User: The target is the tRNA threonylcarbamoyladenosine biosynthesis protein TsaE from Bacteroidota.

Target sequence: MLPKDFYACSQEEELFDVAKKLFQKFPTQRIFALHGAMGVGKTTFIKYICRYLQSEDTVNSPTFSMVNEYALPFNKTLYHFDFYRIKSIDEALDMGFEDYLYSNQYCFIEWAEKVEALLPPETIHVTMFIKDEDKERVIVF

Starting minibinder: SRPVPRAQAEEFKAALREILENAVRQNPAFIPLYEEFKAIAEKYRGSTDNRGLYDSLFDLALKVIRLRKRRAQ

Predicted structure:
Amino acid sequence: MLPKDFYACSQEEELFDVAKKLFQKFPTQRIFALHGAMGVGKTTFIKYICRYLQSEDTVNSPTFSMVNEYALPFNKTLYHFDFYRIKSIDEALDMGFEDYLYSNQYCFIEWAEKVEALLPPETIHVTMFIKDEDKERVIVF
Amino acid sequence: SRPVPRAQAEEFKAALREILENAVRQNPAFIPLYEEFKAIAEKYRGSTDNRGLYDSLFDLALKVIRLRKRRAQ
């Protein structure tokens, strides 16, 4: 419902403030699809999201495992997906992806276009753009 | 610089169009930036220069962000 806007980030540490703005805009949403080219900073943004949500876990790309789980305060969980390697949507179904989506826990999904048909309509789409490596990023949500 | 896929350039263009349309409705100070958007879109209509389109739109998006910051202060 809310109109999209641009958020600029010239230094990695500014991603913490972008994460704050994301949750200020979507305080009740749980499912977030992250879009953007390889190397644009999707996993790095999830690190700052987890920091904002007060996780003490180490955040790494789950490229091989497809999903990582990070503990949050108050017995909440953040599920971090990376579908870069899947060959078909059936692999997401086989790992129980729909059970995660309807768990009422946070779901942050890299390469979500590979599972677009499974995403609930309330999914928040976050797109990251970069002009040059190590330069400004524009984040849209 | 690396090539930009057409889909990536078009996605950014669509996002910028939506943001500028909303910005202009709320504040006419954004009208010159929307005119710049239309000029960029026309310049690249039918073009295969995806990098040129992307870079032009990216620079315009930064102008939009800077104008928002100035007016929020």
């Amino acid at each position: 419902m809310l109109p999209k806007d641009f958020y600029a980030c010239s230094q990695e540490e500014e991603l913490f403030d972008v994460a704050k703005k994301l949750f200020q805009k979507f305080p009740t949403q749980r499912i977030f699809a992250l879009h953007g080219a390889m190397g644009v900073g999707k996993t790095t943004f999830i690190k700052y999201i987890c920091r904002y949500l007060q996780s003490e876990d180490t955040v790494n790309s789950p490229t091989f495992s497809m999903v990582n789980e990070y503990a949050l305060p108050f017995n909440k969980t953040l599920y971090h997906f990376d579908f870069y390697r899947i060959k078909s949507i059936d692999e997401a179904l086989d790992m129980g992806f729909e059970d995660y989506l309807y768990s009422n826990q946070y779901c942050f999904i890299e390469w979500a276009e590979k599972v677009e048909a499974l995403l609930p309509p309330e999914t928040i789409h976050v797109t990251m753009f970069i002009k040059d490596e190590d330069k400004e990023r524009v984040i849209v949500f | 610089s690396r090539p930009v896929p057409r889909a990536q350039a078009e996605e950014f263009k669509a996002a910028l169009r939506e943001i500028l349309e909303n910005a202009v409705r709320q504040n006419p100070a954004f009208i010159p930036l929307y005119e710049e958007f239309k000029a960029i879109a026309e310049k690249y209509r039918g073009s295969t220069d995806n990098r040129g389109l992307y870079d032009s739109l990216f620079d315009l998006a930064l102008k939009v962000i800077r104008l928002r910051k100035r007016r929020a202060q």

Expert: All structures and binding changes here are computational predictions, not measurements.

User: What does mutating the binder's Phe58 to Val do?

Expert: Phe58, on helix 3, lies against target Phe129, Ile130, Lys131, Glu136, Arg137 and Val138. Predicted affinity falls sharply. Valine reaches only Lys131, and binder Glu11 stops resting on target Phe129. The side chain is probably too short to cover this patch.

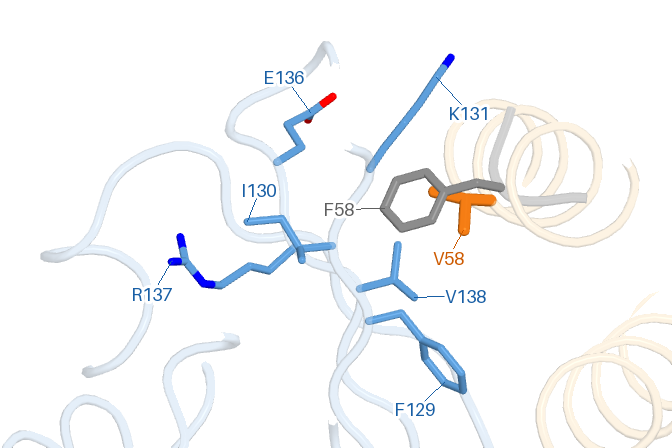
Phe58 to Val, with the old side chain gray, the new one orange, and target residues including Phe129, Lys131 and Val138 blue. Only one of the repeated predictions is pictured each time, with dashes for its possible hydrogen bonds; only those that persist from model to model count as bonds in the text.

User: And Tyr54 to Ala?

Expert: This helix 3 tyrosine touches target Phe129 and Ile130 and hydrogen bonds to the Ile130 backbone. The mutation is expected to reduce affinity. Alanine makes no lasting contact, and gains elsewhere, including a salt bridge from binder Glu11 to target Lys4, apparently cannot replace the ring and its hydrogen bond.

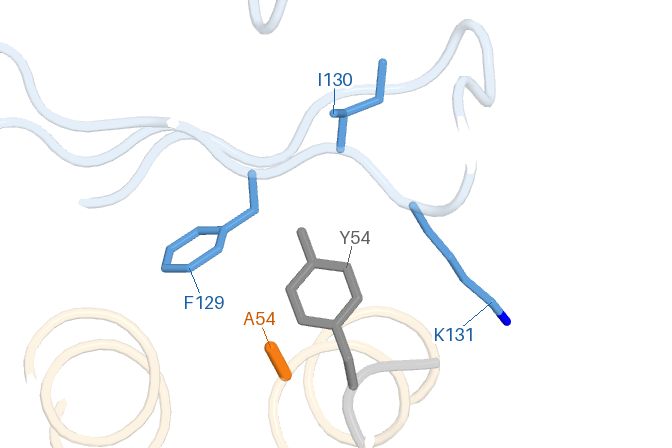
Tyr54 to Ala beside target Phe129, Ile130 and Lys131.

User: What about Glu18 to Tyr with Arg68 to His?

Expert: Glu18 on helix 1 grazes target Lys4, while Arg68 on helix 3 forms a salt bridge with target Asp5. The pair is predicted to weaken binding. Tyr18 settles against target Pro3 and Lys4, but His68 loses hold of the target. The missing salt bridge may be responsible, though the two effects cannot be separated.

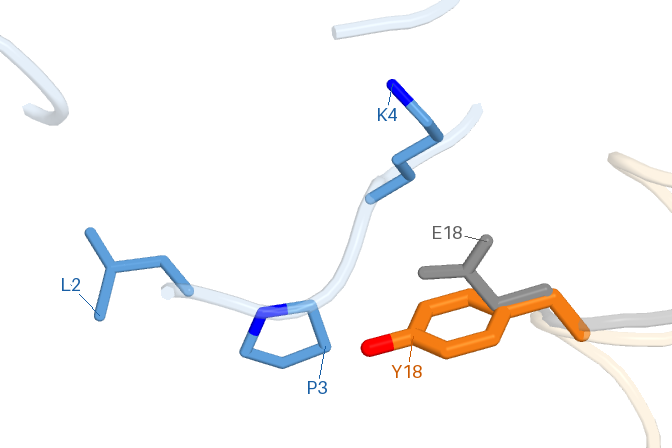
Glu18 to Tyr near target Leu2, Pro3 and Lys4.

User: Phe12 to Tyr with Arg51 to Met?

Expert: Phe12 on helix 1 sits among target Phe6, Phe129 and Val138, and Arg51 on helix 3 has no stable target partner. Predicted affinity falls steeply, and the mutant cannot be placed reliably on the target. Burying a hydroxyl among hydrophobic groups could be costly, but either mutation may contribute.

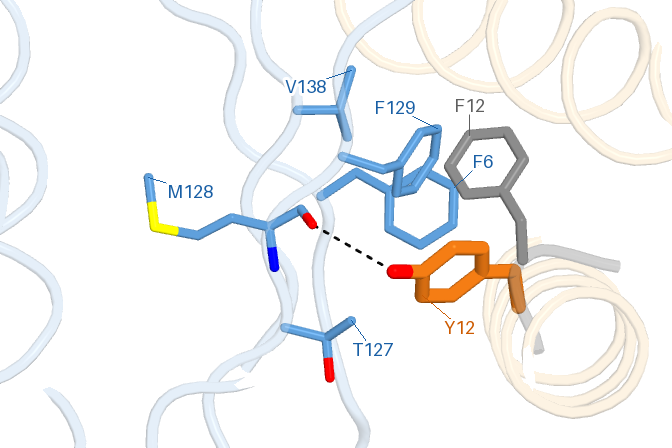
Phe12 to Tyr with target Phe6, Phe129 and Val138.

User: How does Phe58 to Leu fare?

Expert: This replaces the ring spanning target Phe129 to Lys131 and Glu136 to Val138, and is expected to hurt greatly. Leucine retains only Lys131 and Val138, suggesting that hydrophobicity without enough reach is insufficient here.

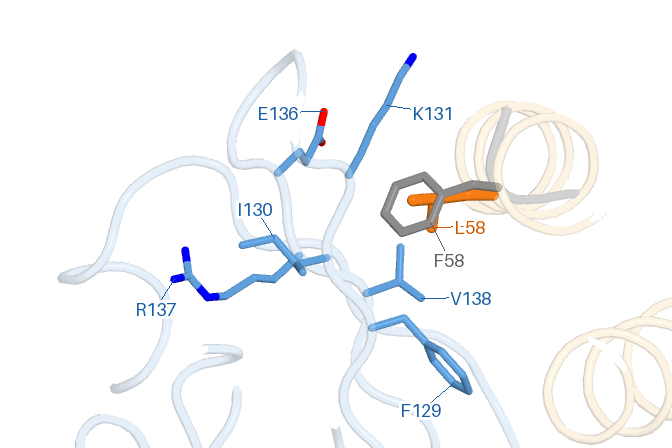
Phe58 to Leu facing target Phe129 to Lys131 and Glu136 to Val138.

User: And Phe58 to Met?

Expert: Giving up the same ring for methionine is predicted to weaken binding, though less severely than valine or leucine. Met58 keeps target Phe129, Ile130, Lys131 and Val138 but misses Glu136 and Arg137. Its longer, flexible chain probably imitates part of the ring's coverage.

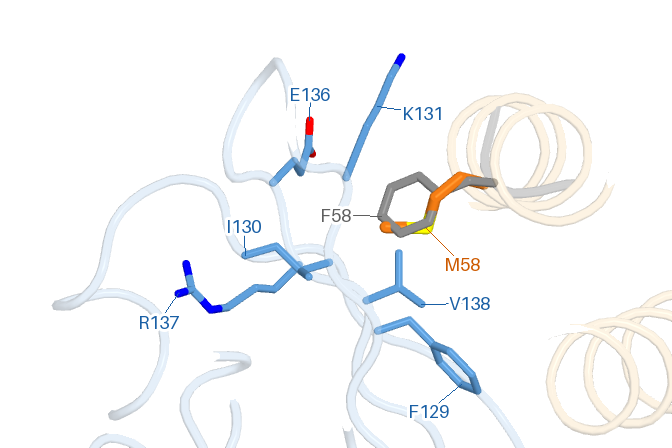
Phe58 to Met among target residues including Phe129, Ile130, Lys131 and Val138.

User: What happens with Glu11 to Arg?

Expert: Glu11 on helix 1 hydrogen bonds to target Thr127 and leans on target Phe129. Predicted affinity is essentially unchanged, and the starting design remains the baseline. Arginine only brushes those residues, while binder Val64 gains target Phe6. The hydrogen bond may be worth little, or the new contact may offset its loss.

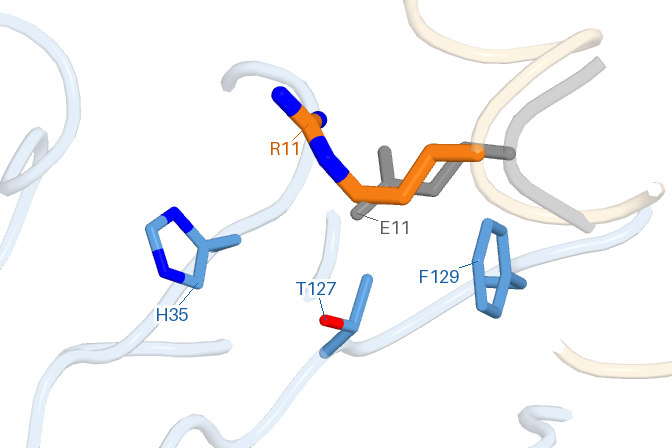
Glu11 to Arg near target His35, Thr127 and Phe129.

User: Leu16 to Glu together with Asp59 to Phe?

Expert: Leu16 on helix 1 touches target Phe6, and Asp59 on helix 3 forms a salt bridge with target Lys131. The combination is expected to reduce affinity. The binder docks differently, with Phe59 against target Phe23, Pro27 and Tyr52 and Glu16 unengaged. Losing both original contacts while adding a ring may encourage the move.

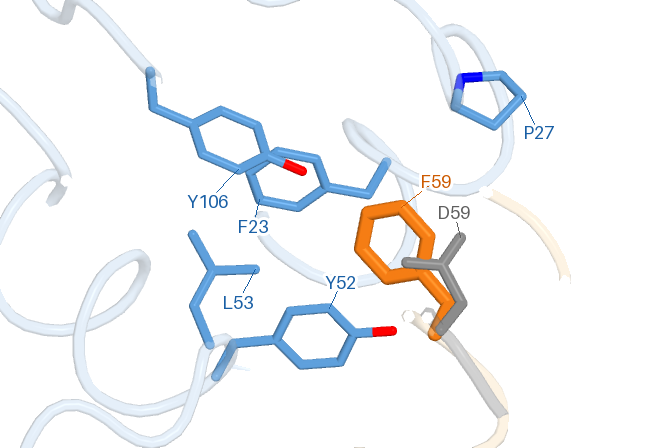
Asp59 to Phe near target Phe23, Pro27 and Tyr52, with the old binder overlaid on the new pose.

User: What about Ile65 to Arg with Arg68 to Phe?

Expert: On helix 3, Ile65 contacts target Phe6 and Ala8, and Arg68 pairs with target Asp5. Predicted affinity falls. Both new residues touch target Phe6, and Arg65 also hydrogen bonds to its backbone and reaches target Tyr7. However, the salt bridge disappears and binder Phe12 and Leu16 come off Phe6, which probably outweighs the gains.

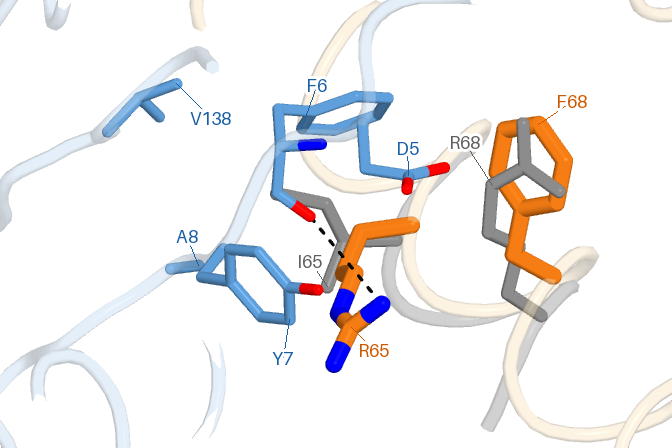
Ile65 to Arg and Arg68 to Phe along target Asp5 to Ala8.

User: And Ile65 to Val?

Expert: Trimming a carbon from the isoleucine beside target Phe6 and Ala8 is expected to enhance affinity greatly, and this mutant becomes the baseline. Valine keeps both contacts and adds target Tyr7, while binder Ala61 meets target Val138 and binder Val64 meets target Phe6. The smaller side chain plausibly lets helix 3 sit closer to the target's strands.

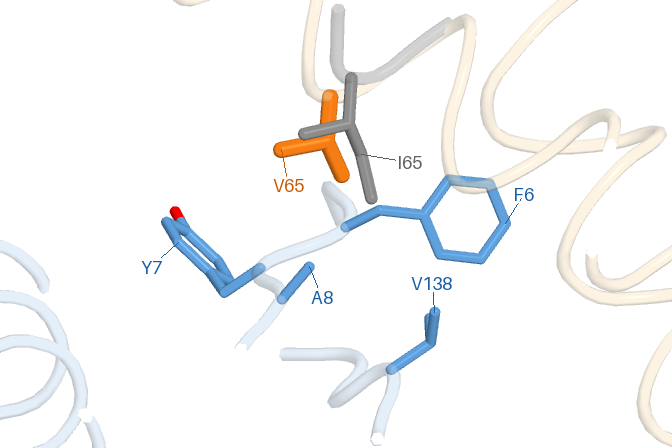
Ile65 to Val with target Phe6, Tyr7, Ala8 and Val138.

User: Arg51 to Gly plus Val65 to Met?

Expert: In this baseline, Arg51 skims target Lys131, and Val65 fits against target Phe6, Tyr7 and Ala8. The pair is predicted to weaken binding substantially. Met65 adds target Val138, but binder Ala61 loses that residue and binder Arg68 lies less closely against target Asp5. Gly51 has no steady partner. Methionine may wedge the helix outward, and glycine may destabilize it.

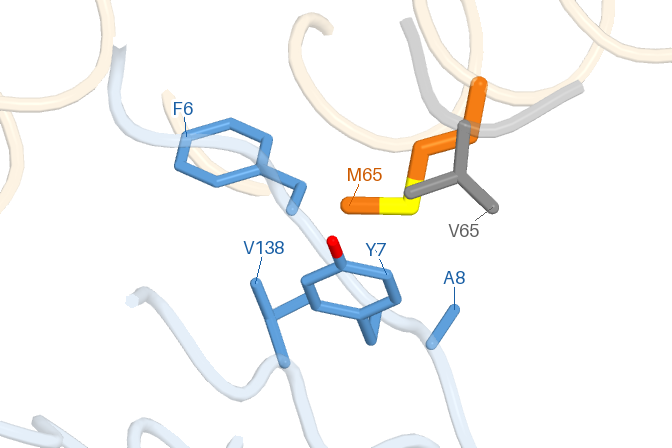
Val65 to Met against target Phe6, Tyr7, Ala8 and Val138.

User: What do Asp59 to Lys and Leu62 to Thr do?

Expert: Asp59 pairs with target Lys131, and Leu62, a turn along helix 3, rests on target Val138. Predicted affinity falls a long way. Lys59 finds no partner, Thr62 only grazes target Glu136, and binder Phe12 and Ala61 also lose Val138. Repulsion from Lys131 and thinner hydrophobic packing are both plausible causes.

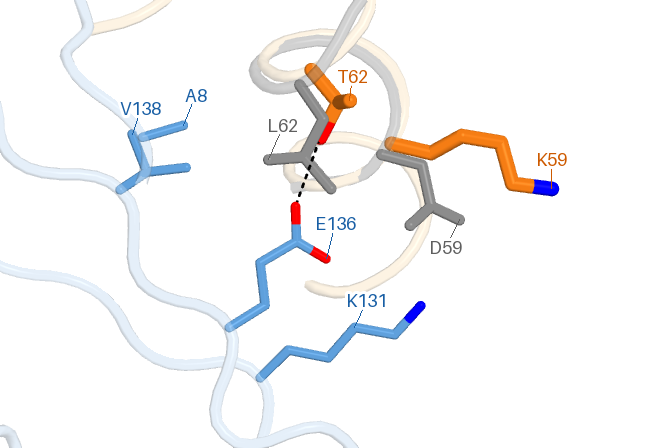
Asp59 to Lys and Leu62 to Thr near target Lys131, Glu136 and Val138.

User: How about Arg51 to Tyr?

Expert: Arg51 has only a glancing contact with target Lys131. The mutation is expected to hurt. Tyrosine brushes target Asp132, and binder Asp55 trades packing against Lys131 for a salt bridge with it. These contacts do not readily explain the decline.

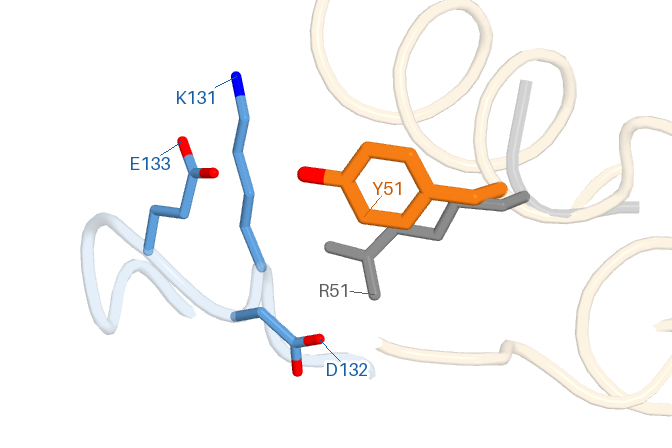
Arg51 to Tyr beside target Lys131, Asp132 and Glu133.

User: And Phe12 to Leu?

Expert: The ring contacts target Phe6, Phe129 and Val138. With leucine, predicted affinity rises, so Leu12 joins Val65 in the baseline. Leucine keeps only Phe129, while binder Ala15 reaches Phe6. Less bulk may help helix 1 settle, although the contacts alone do not establish why.

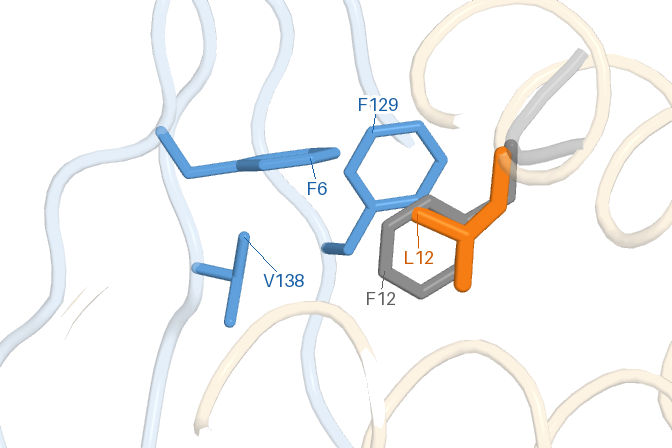
Phe12 to Leu among target Phe6, Phe129 and Val138.

User: Gln8 to Glu with Leu16 to Ser?

Expert: On helix 1, Gln8 now lightly touches target Ala37 and Phe129, and Leu16 lies against target Phe6. The pair is predicted to strengthen binding, and both mutations enter the baseline. Glu8 keeps the same faint contacts and Ser16 merely skims Phe6. Binder Asn22 gains target Pro3, while binder Ala15 loses Phe6. The cause is unclear, and neither mutation can be credited alone.

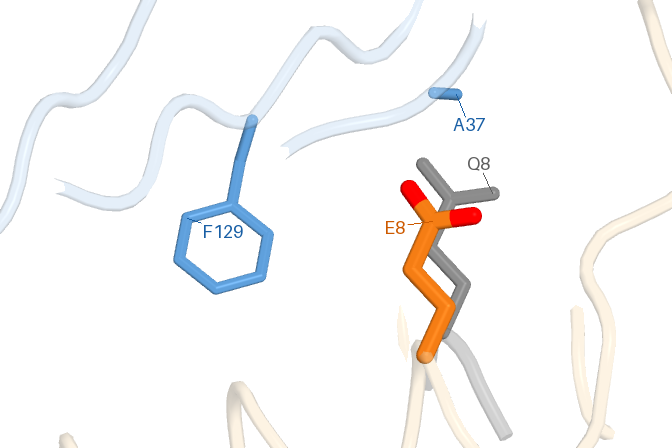
Gln8 to Glu near target Ala37 and Phe129.

User: What about Leu12 to Lys?

Expert: In this baseline, Leu12 touches target Phe6 and Phe129. Lysine is expected to reduce affinity sharply, and no dependable binding arrangement emerges. Burying a charge between these rings is probably costly, consistent with the poor showing of the Tyr12 double mutant.

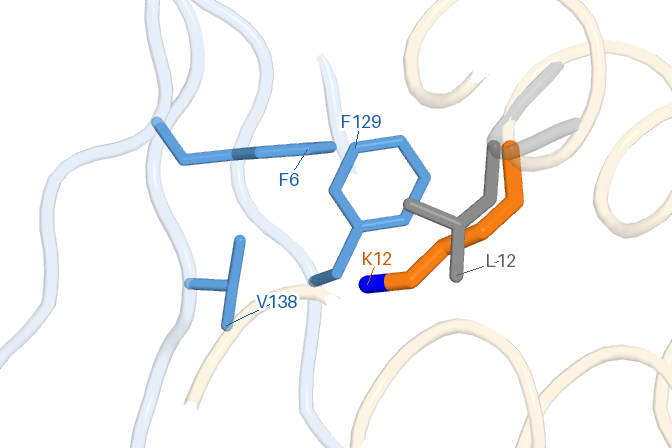
Leu12 to Lys near target Phe6, Phe129 and Val138, with the mutant overlaid on the earlier design's pose.

User: Which design ranks highest overall?

Expert: The one carrying Gln8 to Glu, Phe12 to Leu, Leu16 to Ser and Ile65 to Val. Its predicted affinity is far above that of the start, and its interface is modelled with confidence.

Final sequence: SRPVPRAEAEELKAASREILENAVRQNPAFIPLYEEFKAIAEKYRGSTDNRGLYDSLFDLALKVVRLRKRRAQ

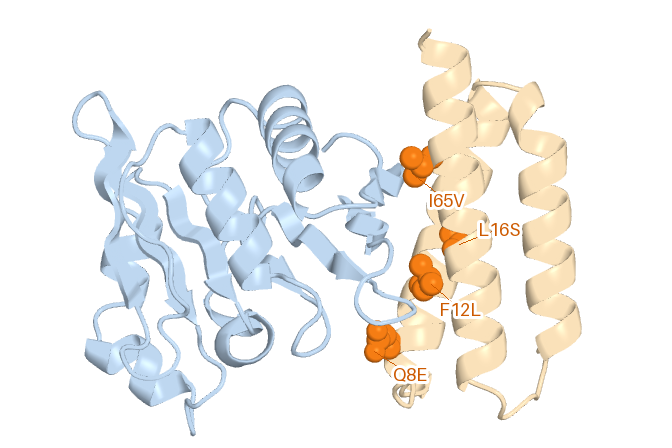
The final complex, with the target pale blue, the binder pale orange and side chains that differ from the start as orange spheres.

User: So what does this target want from a binder?

Expert: The predictions favor close hydrophobic packing over target Phe6, Phe129 and Val138, largely from helix 3. Binder position 58 does best with the broad ring of phenylalanine, and Tyr54 supplies both packing and a hydrogen bond to the target's Ile130 backbone. Smaller hydrophobic side chains are preferred at two other binder positions, valine at 65 and leucine at 12, with binder Ile19, Ala61, Leu62 and Val64 completing the surface.

At the edges, the predictions favor keeping binder Asp59 opposite target Lys131 and binder Arg68 opposite target Asp5, though that evidence comes from double mutants. Binder Arg51, which pairs with target Asp132 in the final model, is preferred to tyrosine. Glu8 and Ser16 are favored together, and position 11 tolerates arginine. The changes to avoid are shrinking binder position 54 or 58, putting lysine or probably other polar groups at 12, and, more tentatively, placing a long side chain at 65.